# Nanobody edits against a Moraxellaceae pilus assembly protein

The target was a pilus assembly protein from Moraxellaceae, possibly a single domain of it.

Target sequence: MQPPRPGGIINFPIREISNLQSCYMPFVLGGGLFIPSNRPVVLGDDVFVVTSLPESSERIPLTGKVIWISHRASGTRPAGFAIQLLGEEGIKFKNAAEKLLVGKLSSANPTFTL

Starting nanobody, numbered sequentially along the chain: QVQLVESGGGLVQAGGSLRLSCGASGTISDFPFVGWYRQASGKQRELVASITDGGSANYADSVKGRFTISRDNAKNTVYLQMNSLKPEDTAVYYCKAHPGPGAGSDYYWGQGTQVTVSS

This is the structural model for those sequences.
């Protein structure tokens, strides 16, 4: 595993379930995460994020690939970018996040993510 | 509001190809995330391919190299080209359009199109 680049670390703690619901993207293969940010990024960039999930103080290192960029705020969504989660840490994050959200975002088929 | 209609399914022999279409009656460009899901009899619905409005495409390992998702905003349509089909690909295929993170709007499912791959 490559170490994170100095000065390229994004800190993005997710403290509330409502915040997780707003930024977690189950419709992205492997799981996705939207990061509000003015940081310039390009589609395909690898980024390193240190995050945490609601109800836990555990810091979670994630690597992701930029798959979508929102260049301006639109409605209730600020400018930022979305990453596709990668690697073992991405899988662990996806599973934990979806477990936290199942009771909040239930569908007629609870085995589907959002 | 958008309505999604899948088409292009059918019966095909193993090794064959099909092209599925997901046509939108509304404005598909308002939905930067579109995906193809499939559900085999007795199985959970699974995401097999997705594409963003910026052209980033991603595939489940089970279809990578055989399926290609593409998006034609001028025709308000998303496609799934399925090559080298296997009996394991037999399923109802659905498209789903999602407005993206932080949006309060409902996402939309199509009604599905059956793909049956005979050996």
């Amino acid at each position: 595993m490559q170490p994170p680049r100095p000065g390229g670390i994004i800190n993005f703690p997710i403290r509330e379930i409502s915040n997780l619901q707003s930024c977690y993207m189950p419709f992205v293969l492997g799981g996705g995460l939207f990061i509000p940010s003015n940081r310039p990024v390009v589609l395909g960039d690898d980024v390193f994020v240190v995050t945490s999930l609601p109800e836990s103080s555990e810091r979670i290192p994630l690597t992701g690939k930029v798959i979508w960029i929102s260049h301006r705020a639109s409605g209730t969504r600020p400018a930022g970018f979305a990453i596709q989660l990668l690697g073992e840490e991405g899988i662990k994050f996806k599973n934990a996040a979806e477990k936290l959200l199942v009771g909040k975002l239930s569908s007629a088929n609870p085995t589907f993510t959002l | 509001q958008v309505q999604l209609v899948e088409s292009g399914g059918g019966l095909v022999q193993a090794g064959g190809s099909l092209r599925l279409s997901c046509g939108a009656s509304g404005t598909i460009s308002d939905f930067p995330f579109v995906g193809w899901y499939r559900q085999a009899s007795g199985k959970q619905r699974e995401l097999v391919a997705s594409i963003t409005d910026g052209g980033s495409a991603n595939y489940a390992d089970s279809v990578k190299g055989r399926f290609t998702i593409s998006r034609d905003n001028a025709k308000n349509t998303v496609y799934l080209q399925m090559n080298s089909l296997k009996p394991e690909d037999t399923a109802v295929y659905y498209c789903k359009a999602h407005p993206g993170p932080g949006a309060g709007s409902d996402y939309y499912w199509g009604q599905g199109t059956q793909v049956t791959v005979s050996s």

All structures and outcomes were computed rather than measured, so every statement about binding is a prediction drawn from a modeled interface.

## Round 1: phenylalanine 33 to arginine, threonine 52 to methionine, proline 101 to phenylalanine

In the starting nanobody, the first parent, Phe33 (CDR1) lay against target Met25, Phe27, Val28 and Trp68. Thr52 (CDR2) touched target Trp68 and hydrogen-bonded to the Ile67 backbone, while Pro101 (CDR3) met target Met25, Phe34 and Trp68.

Predicted binding was sharply reduced, and the variant could not be placed reliably. Charge and bulk may have disrupted this nonpolar patch, though no edit was isolated.

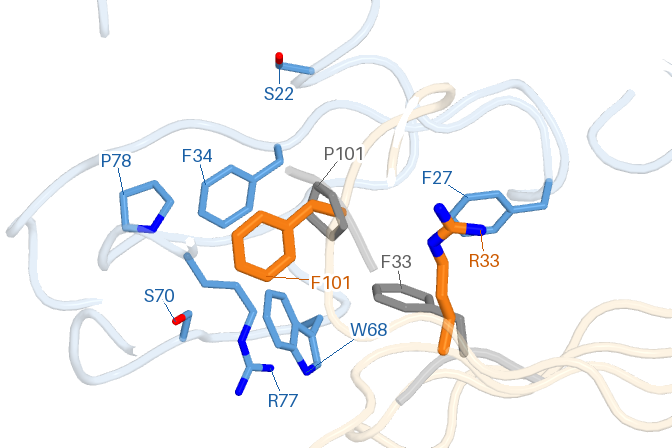
Proline 101 to phenylalanine and phenylalanine 33 to arginine near target Phe27, Phe34 and Trp68, with old side chains gray, new ones orange and target residues blue. Here and below, any dashes link polar atoms that lie close in one sampled model; the discussion ignores those that don't recur across predictions.

## Round 2: histidine 98 to aspartate

The parent's His98, in CDR3, rested on target Phe27. The edit was expected to reduce affinity greatly, and no dependable binding mode emerged. A short, charged carboxylate probably replaced ring-to-ring contact poorly.

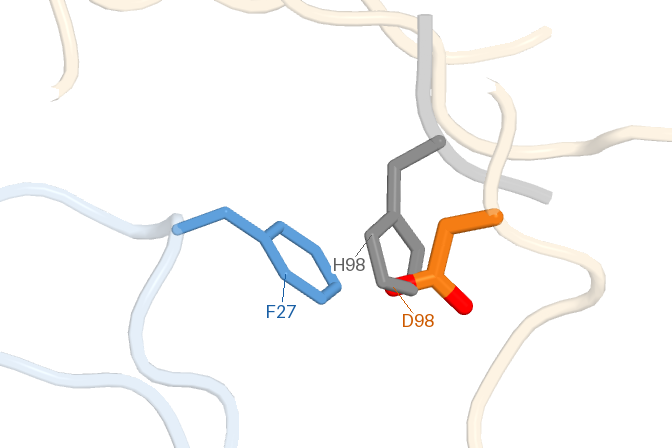
Histidine 98 to aspartate beside target Phe27.

## Round 3: phenylalanine 33 to tyrosine, tyrosine 59 to histidine, glycine 102 to valine

Binder Phe33 occupied the target patch around Phe27 and Trp68. Tyr59 only grazed target Leu29, as Gly102 did target Ser22 and Thr76.

The variant underperformed badly in silico, with an uncertain placement. A buried hydroxyl or a stiffer CDR3 could have been responsible, but the edits were not separated.

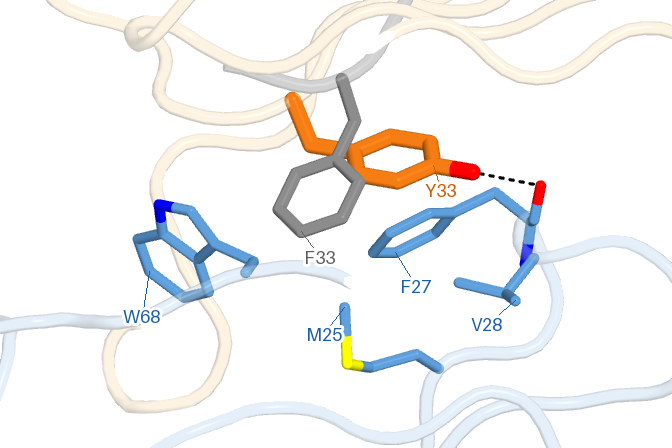
Phenylalanine 33 to tyrosine among target Met25, Phe27, Val28 and Trp68.

## Round 4: proline 32 to leucine, asparagine 58 to glycine, tyrosine 107 to phenylalanine

Binder Pro32 touched target Trp68, and Asn58 contacted target Leu29 and Gln84, hydrogen-bonding to the latter. Tyr107 had no persistent partner.

Predicted binding was much reduced, and no trustworthy complex was obtained. Losing the proline's rigidity or the asparagine's hydrogen bond may have contributed.

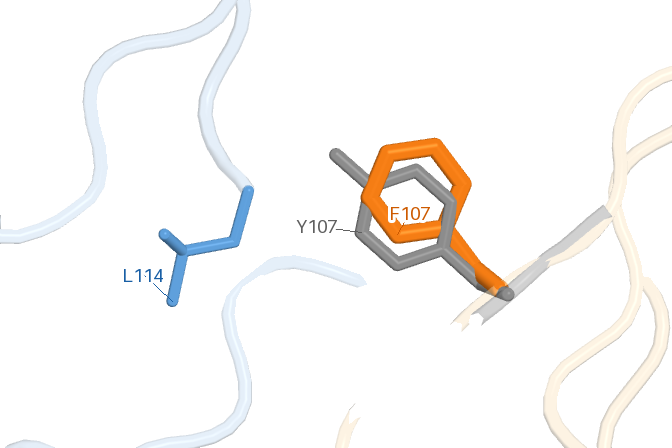
Tyrosine 107 to phenylalanine near target Leu114, with the variant overlaid on the parent's pose.

## Round 5: phenylalanine 31 to leucine

Binder Phe31, in CDR1, made no lasting contact with the target. The edit was expected to reduce affinity severely and left the binding mode unresolved. Contacts did not explain this, although the ring may have supported the loop carrying Pro32 and Phe33.

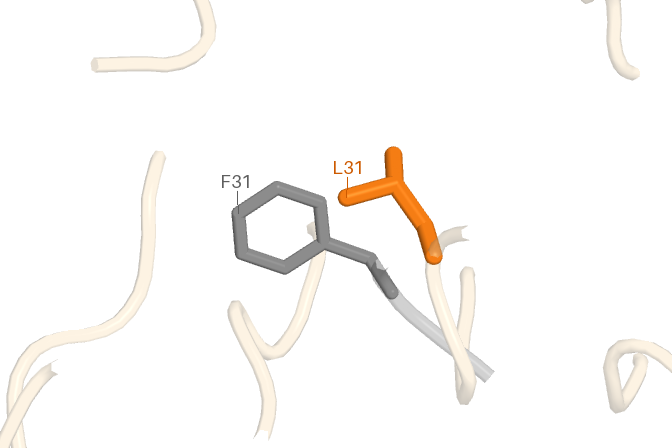
Phenylalanine 31 to leucine, overlaid on the parent's pose, with no target residue close enough to draw.

## Round 6: histidine 98 to phenylalanine, proline 101 to phenylalanine, tyrosine 107 to methionine

Within CDR3, His98 met target Phe27, Pro101 met target Met25, Phe34 and Trp68, and Tyr107 had no regular contact.

In silico, the variant underperformed by a wide margin and could not be positioned with confidence. Hydrophobic replacements alone apparently did not suffice, perhaps because loop shape also mattered.

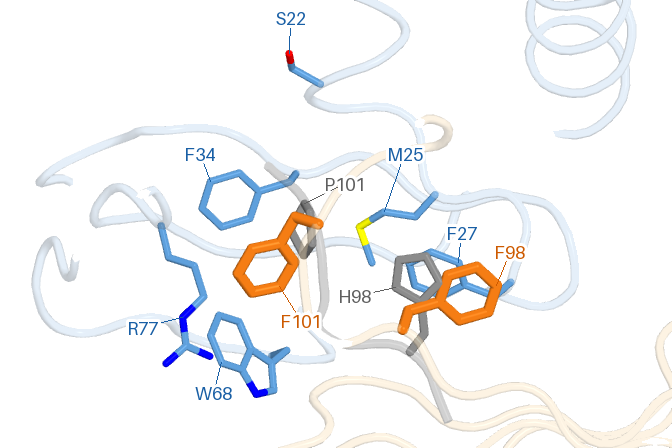
Proline 101 to phenylalanine and histidine 98 to phenylalanine near target Met25, Phe27, Phe34 and Trp68.

## Round 7: phenylalanine 33 to glycine

The binder's Phe33 ring spanned target Met25, Phe27, Val28 and Trp68. Without it, predicted binding was reduced.

Gly33 only brushed target Phe27, and the nanobody shifted. Binder Ser29 and Asp30 gained backbone hydrogen bonds to target Trp68 and Arg77, and Pro32 reached target Met25. However, Thr52 lost its contacts and framework Leu47 left target Leu29. The ring probably anchored the original orientation.

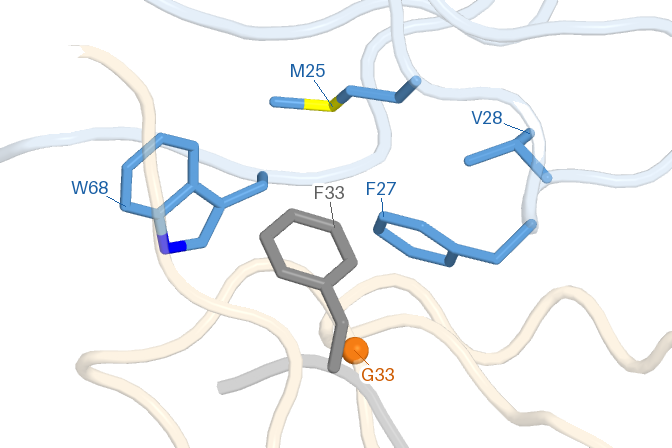
Phenylalanine 33 to glycine among target Met25, Phe27, Val28 and Trp68.

## Round 8: glycine 54 to glutamine, alanine 57 to threonine, asparagine 58 to aspartate

In CDR2, Gly54 skimmed target Leu43, Ala57 had no stable contact, and Asn58 engaged target Leu29 and Gln84. The variant outperformed the parent in silico and replaced it.

Gln54 lay against target Trp68 and Ile69 and hydrogen-bonded to the Ile69 backbone. Asp58 kept the Leu29 contact and the Gln84 hydrogen bond, while Thr57 remained unengaged. Glutamine's reach to the target strand was a plausible cause, though it was not tested alone.

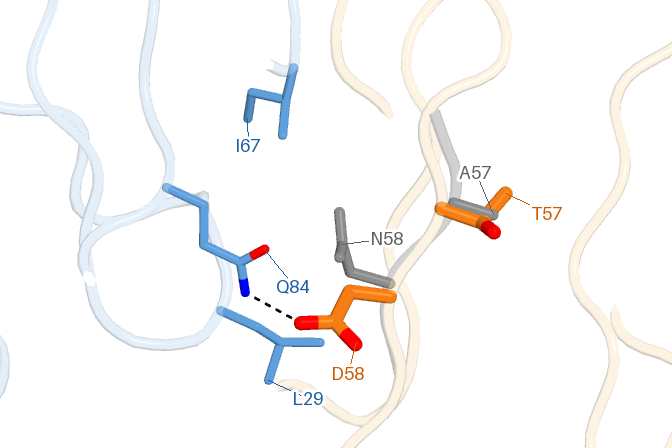
Asparagine 58 to aspartate and alanine 57 to threonine near target Leu29, Ile67 and Gln84.

## Round 9: proline 32 to serine, glycine 102 to tyrosine

Binder Pro32 leaned on target Trp68, and Gly102 lightly touched target Ser22 and Thr76. The pair of edits was expected to reduce affinity substantially.

Ser32 still met Trp68, Tyr102 grazed target Ser22 and Pro78, and Phe33 gained target Ile67. These contacts did not account for the loss, which might have reflected altered loop conformations.

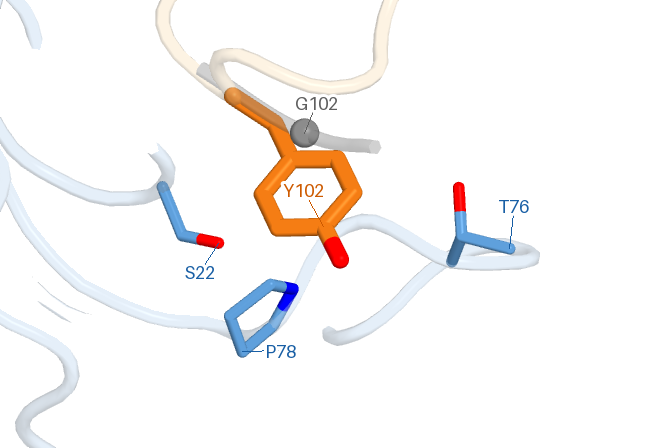
Glycine 102 to tyrosine near target Ser22, Thr76 and Pro78.

## Round 10: threonine 52 to tyrosine

In this parent, Thr52 sat against target Trp68. Predicted binding was strongly reduced by the edit. Tyr52 contacted target Val28 and Ile67 instead, suggesting that the space beside Trp68 suited a small side chain. The methionine of round 1 was consistent with this.

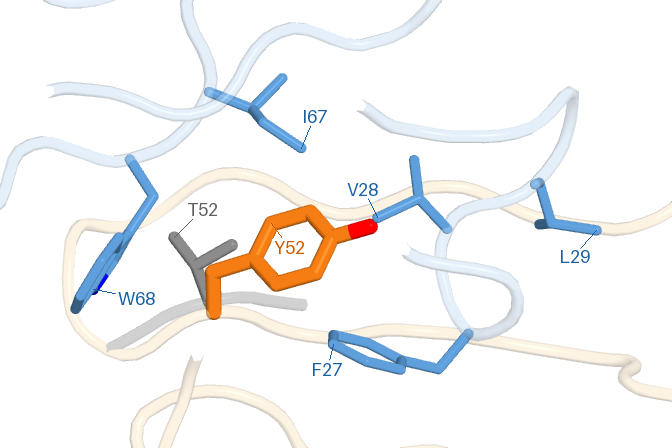
Threonine 52 to tyrosine near target Val28, Ile67 and Trp68.

## Round 11: histidine 98 to methionine, alanine 103 to tyrosine, tyrosine 107 to isoleucine

Binder His98 touched target Phe27, and the Ala103 backbone hydrogen-bonded to target Thr76. Tyr107 skirted target Ser107, Asn109, Pro110 and Phe112.

The variant heavily underperformed in silico and yielded no reliable complex. All replacements of His98 shared this result, hinting at a specific need for histidine, although only aspartate was tested alone.

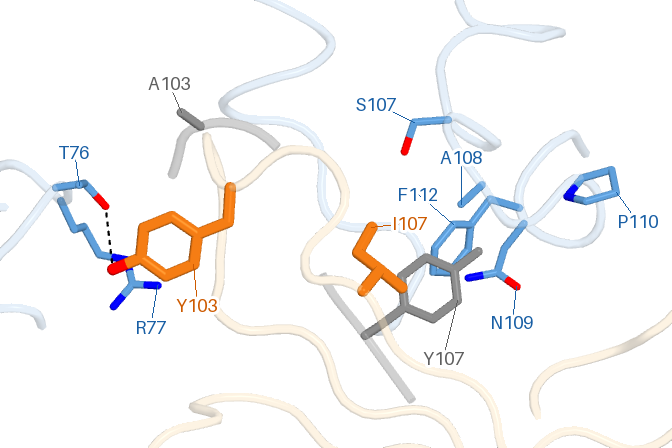
Tyrosine 107 to isoleucine and alanine 103 to tyrosine near target Thr76, Arg77 and Ser107 to Pro110.

## Round 12: proline 101 to tryptophan

The parent's Pro101 nestled against target Phe34 and Trp68. The edit was expected to reduce affinity.

Trp101 kept Phe34 but exchanged Trp68 for target Thr76, Arg77 and Pro78, and the nanobody moved. Binder Ala103 gained backbone hydrogen bonds with target Gln21 and Tyr24, while Pro99 lost its bond to target Arg77. The indole was probably too large for the proline's site.

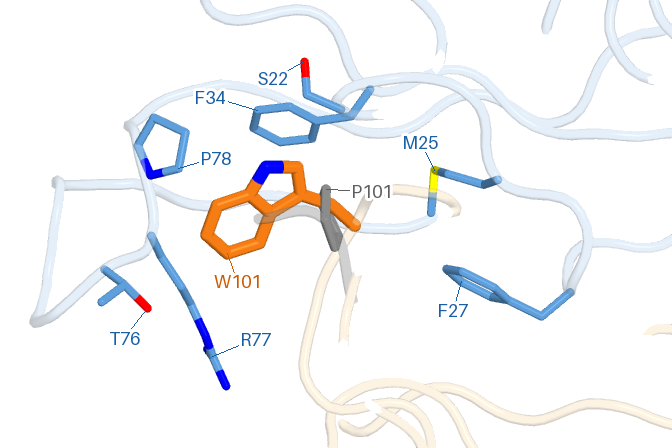
Proline 101 to tryptophan near target Phe34, Thr76, Arg77 and Pro78.

## Round 13: isoleucine 28 to leucine, serine 56 to valine

Binder Ile28 (CDR1) had no sustained target contact. Ser56 (CDR2) touched target Ile67 and hydrogen-bonded to its backbone. Predicted binding was improved, and both edits passed into the new parent.

Val56 gave up the hydrogen bond but contacted both target Leu43 and Ile67, while Leu28 stayed unengaged. Matching a nonpolar side chain to two aliphatic residues likely helped, although an indirect effect of Leu28 was not excluded.

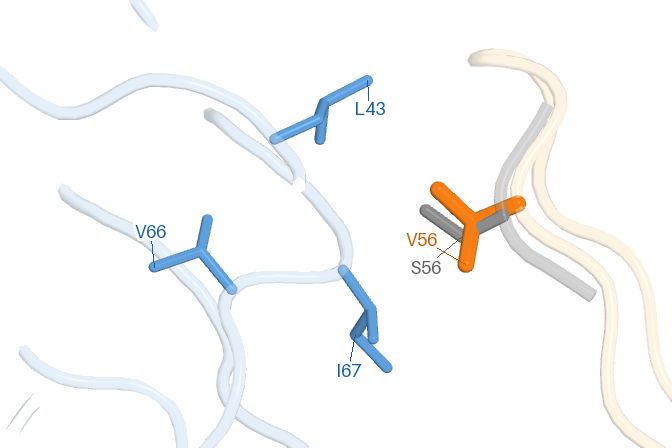
Serine 56 to valine beside target Leu43, Val66 and Ile67.

## Round 14: tyrosine 59 to tryptophan, glycine 100 to histidine

Binder Tyr59 made marginal contact with target Leu29, as did Gly100 with target Phe27 and Arg77. This variant underperformed in silico.

Trp59 remained marginal, whereas His100 met target Trp68, Arg77 and Pro78 and hydrogen-bonded to Ser70. The pose shifted, and its new contacts included a salt bridge from binder Asp30 to target Arg77. As in round 12, Pro99 lost its backbone bond to Arg77, so added bulk may have displaced CDR3.

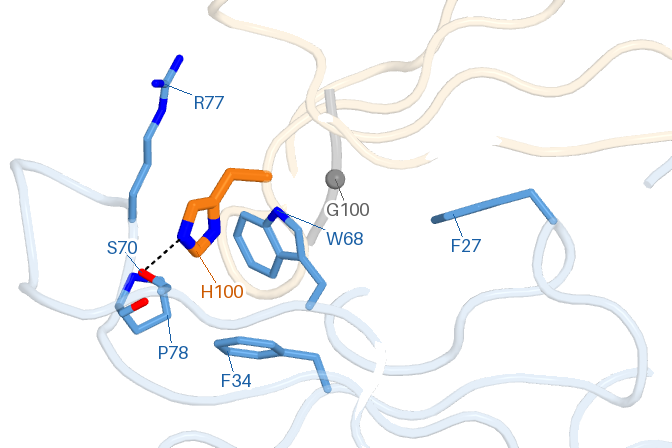
Glycine 100 to histidine near target Trp68, Ser70, Arg77 and Pro78.

## Round 15: glutamine 54 to tyrosine

Binder Gln54 touched target Trp68 and hydrogen-bonded to the Ile69 backbone. With tyrosine there, predicted binding was reduced. Tyr54 preserved the bond and lay against target Leu43, Trp68 and Ile69, so contacts offered no clear explanation. A rigid ring may have fitted less well than a flexible amide.

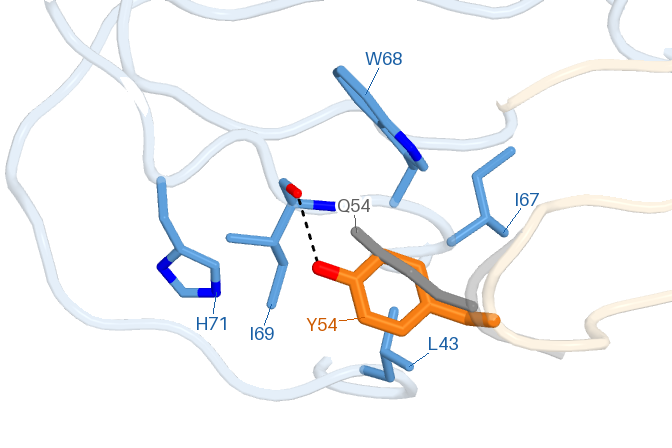
Glutamine 54 to tyrosine near target Leu43, Trp68 and Ile69.

## Round 16: proline 99 to arginine

Pro99, in CDR3, hydrogen-bonded through its backbone to target Arg77. The edit was expected to enhance affinity, and the variant became the parent.

Arg99 retained that bond. Binder Ala103 gained backbone-to-backbone hydrogen bonds with target Gln21 and Tyr24, plus contact with Pro26. Removing the proline's constraint probably let CDR3 settle along this stretch without releasing Arg77, unlike in round 12.

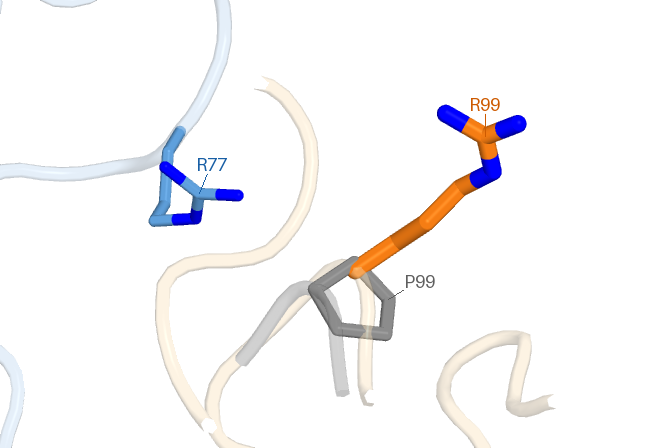
Proline 99 to arginine beside target Arg77.

## Round 17: glutamine 54 to phenylalanine, tyrosine 107 to histidine

Binder Gln54 contacted target Trp68 and Ile69, bonding to the latter's backbone, and Tyr107 rested on target Ser107. The variant underperformed the parent in silico.

Phe54 touched target Leu43, Trp68 and Ile69 without a hydrogen bond, and His107 disengaged. Either edit could have mattered, though round 15 also suggested that a ring fitted position 54 less well.

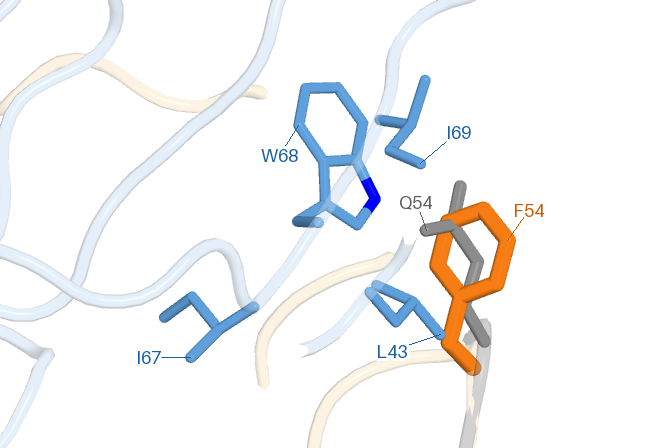
Glutamine 54 to phenylalanine near target Leu43, Trp68 and Ile69.

## Round 18: glycine 102 to glutamate

Binder Gly102 lay loosely along target Gln21 to Tyr24 and Phe27. Predicted binding was reduced by the edit.

Glu102 touched target Ser22 and formed a salt bridge with Arg77, but binder Gly104 lost its backbone hydrogen bond with target Gln21. Glycine's flexibility probably served the turn better, in keeping with the valine and tyrosine variants.

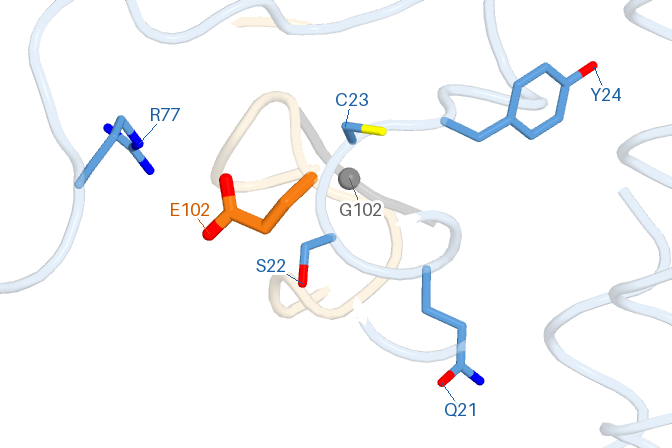
Glycine 102 to glutamate near target Gln21, Ser22 and Arg77.

## Final design and target preferences

The best design came from round 16 and also carried the edits of rounds 8 and 13. It far outperformed the starting nanobody in silico, with a confidently modeled interface.

Final sequence: QVQLVESGGGLVQAGGSLRLSCGASGTLSDFPFVGWYRQASGKQRELVASITDQGVTDYADSVKGRFTISRDNAKNTVYLQMNSLKPEDTAVYYCKAHRGPGAGSDYYWGQGTQVTVSS

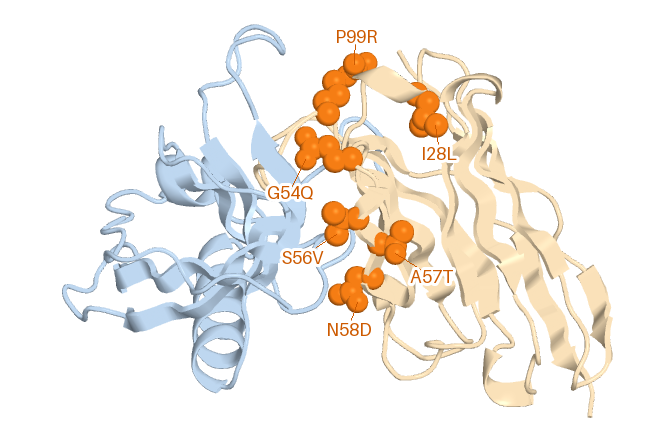
The final complex, with the target pale blue, the binder pale orange and side chains differing from the start as orange spheres.

The predictions favored close coverage of the target's nonpolar patch of Met25, Phe27, Leu29, Phe34 and Trp68. The binder supplied this with rings at Phe33 and His98, compact prolines at 32 and 101, and framework Leu47, while Asp53 hydrogen-bonded to Trp68.

In CDR2, they favored a small residue at 52, a flexible amide at 54 for the target's Ile69 backbone, a small hydrophobe at 56 for target Leu43 and Ile67, and a hydrogen-bond acceptor at 58 for target Gln84. In CDR3, they favored arginine over proline at 99 and small residues from 100 to 104, leaving the backbone free to bond with target Arg77, Gln21 and Tyr24.

The predictions disfavored aromatic rings at binder positions 52, 54 and 101, larger residues in place of the CDR3 glycines, and replacement of Phe33, His98 or even the noncontacting Phe31. New contacts did not improve predicted binding when they cost the CDR3 backbone its hydrogen bonds to Arg77 or Gln21.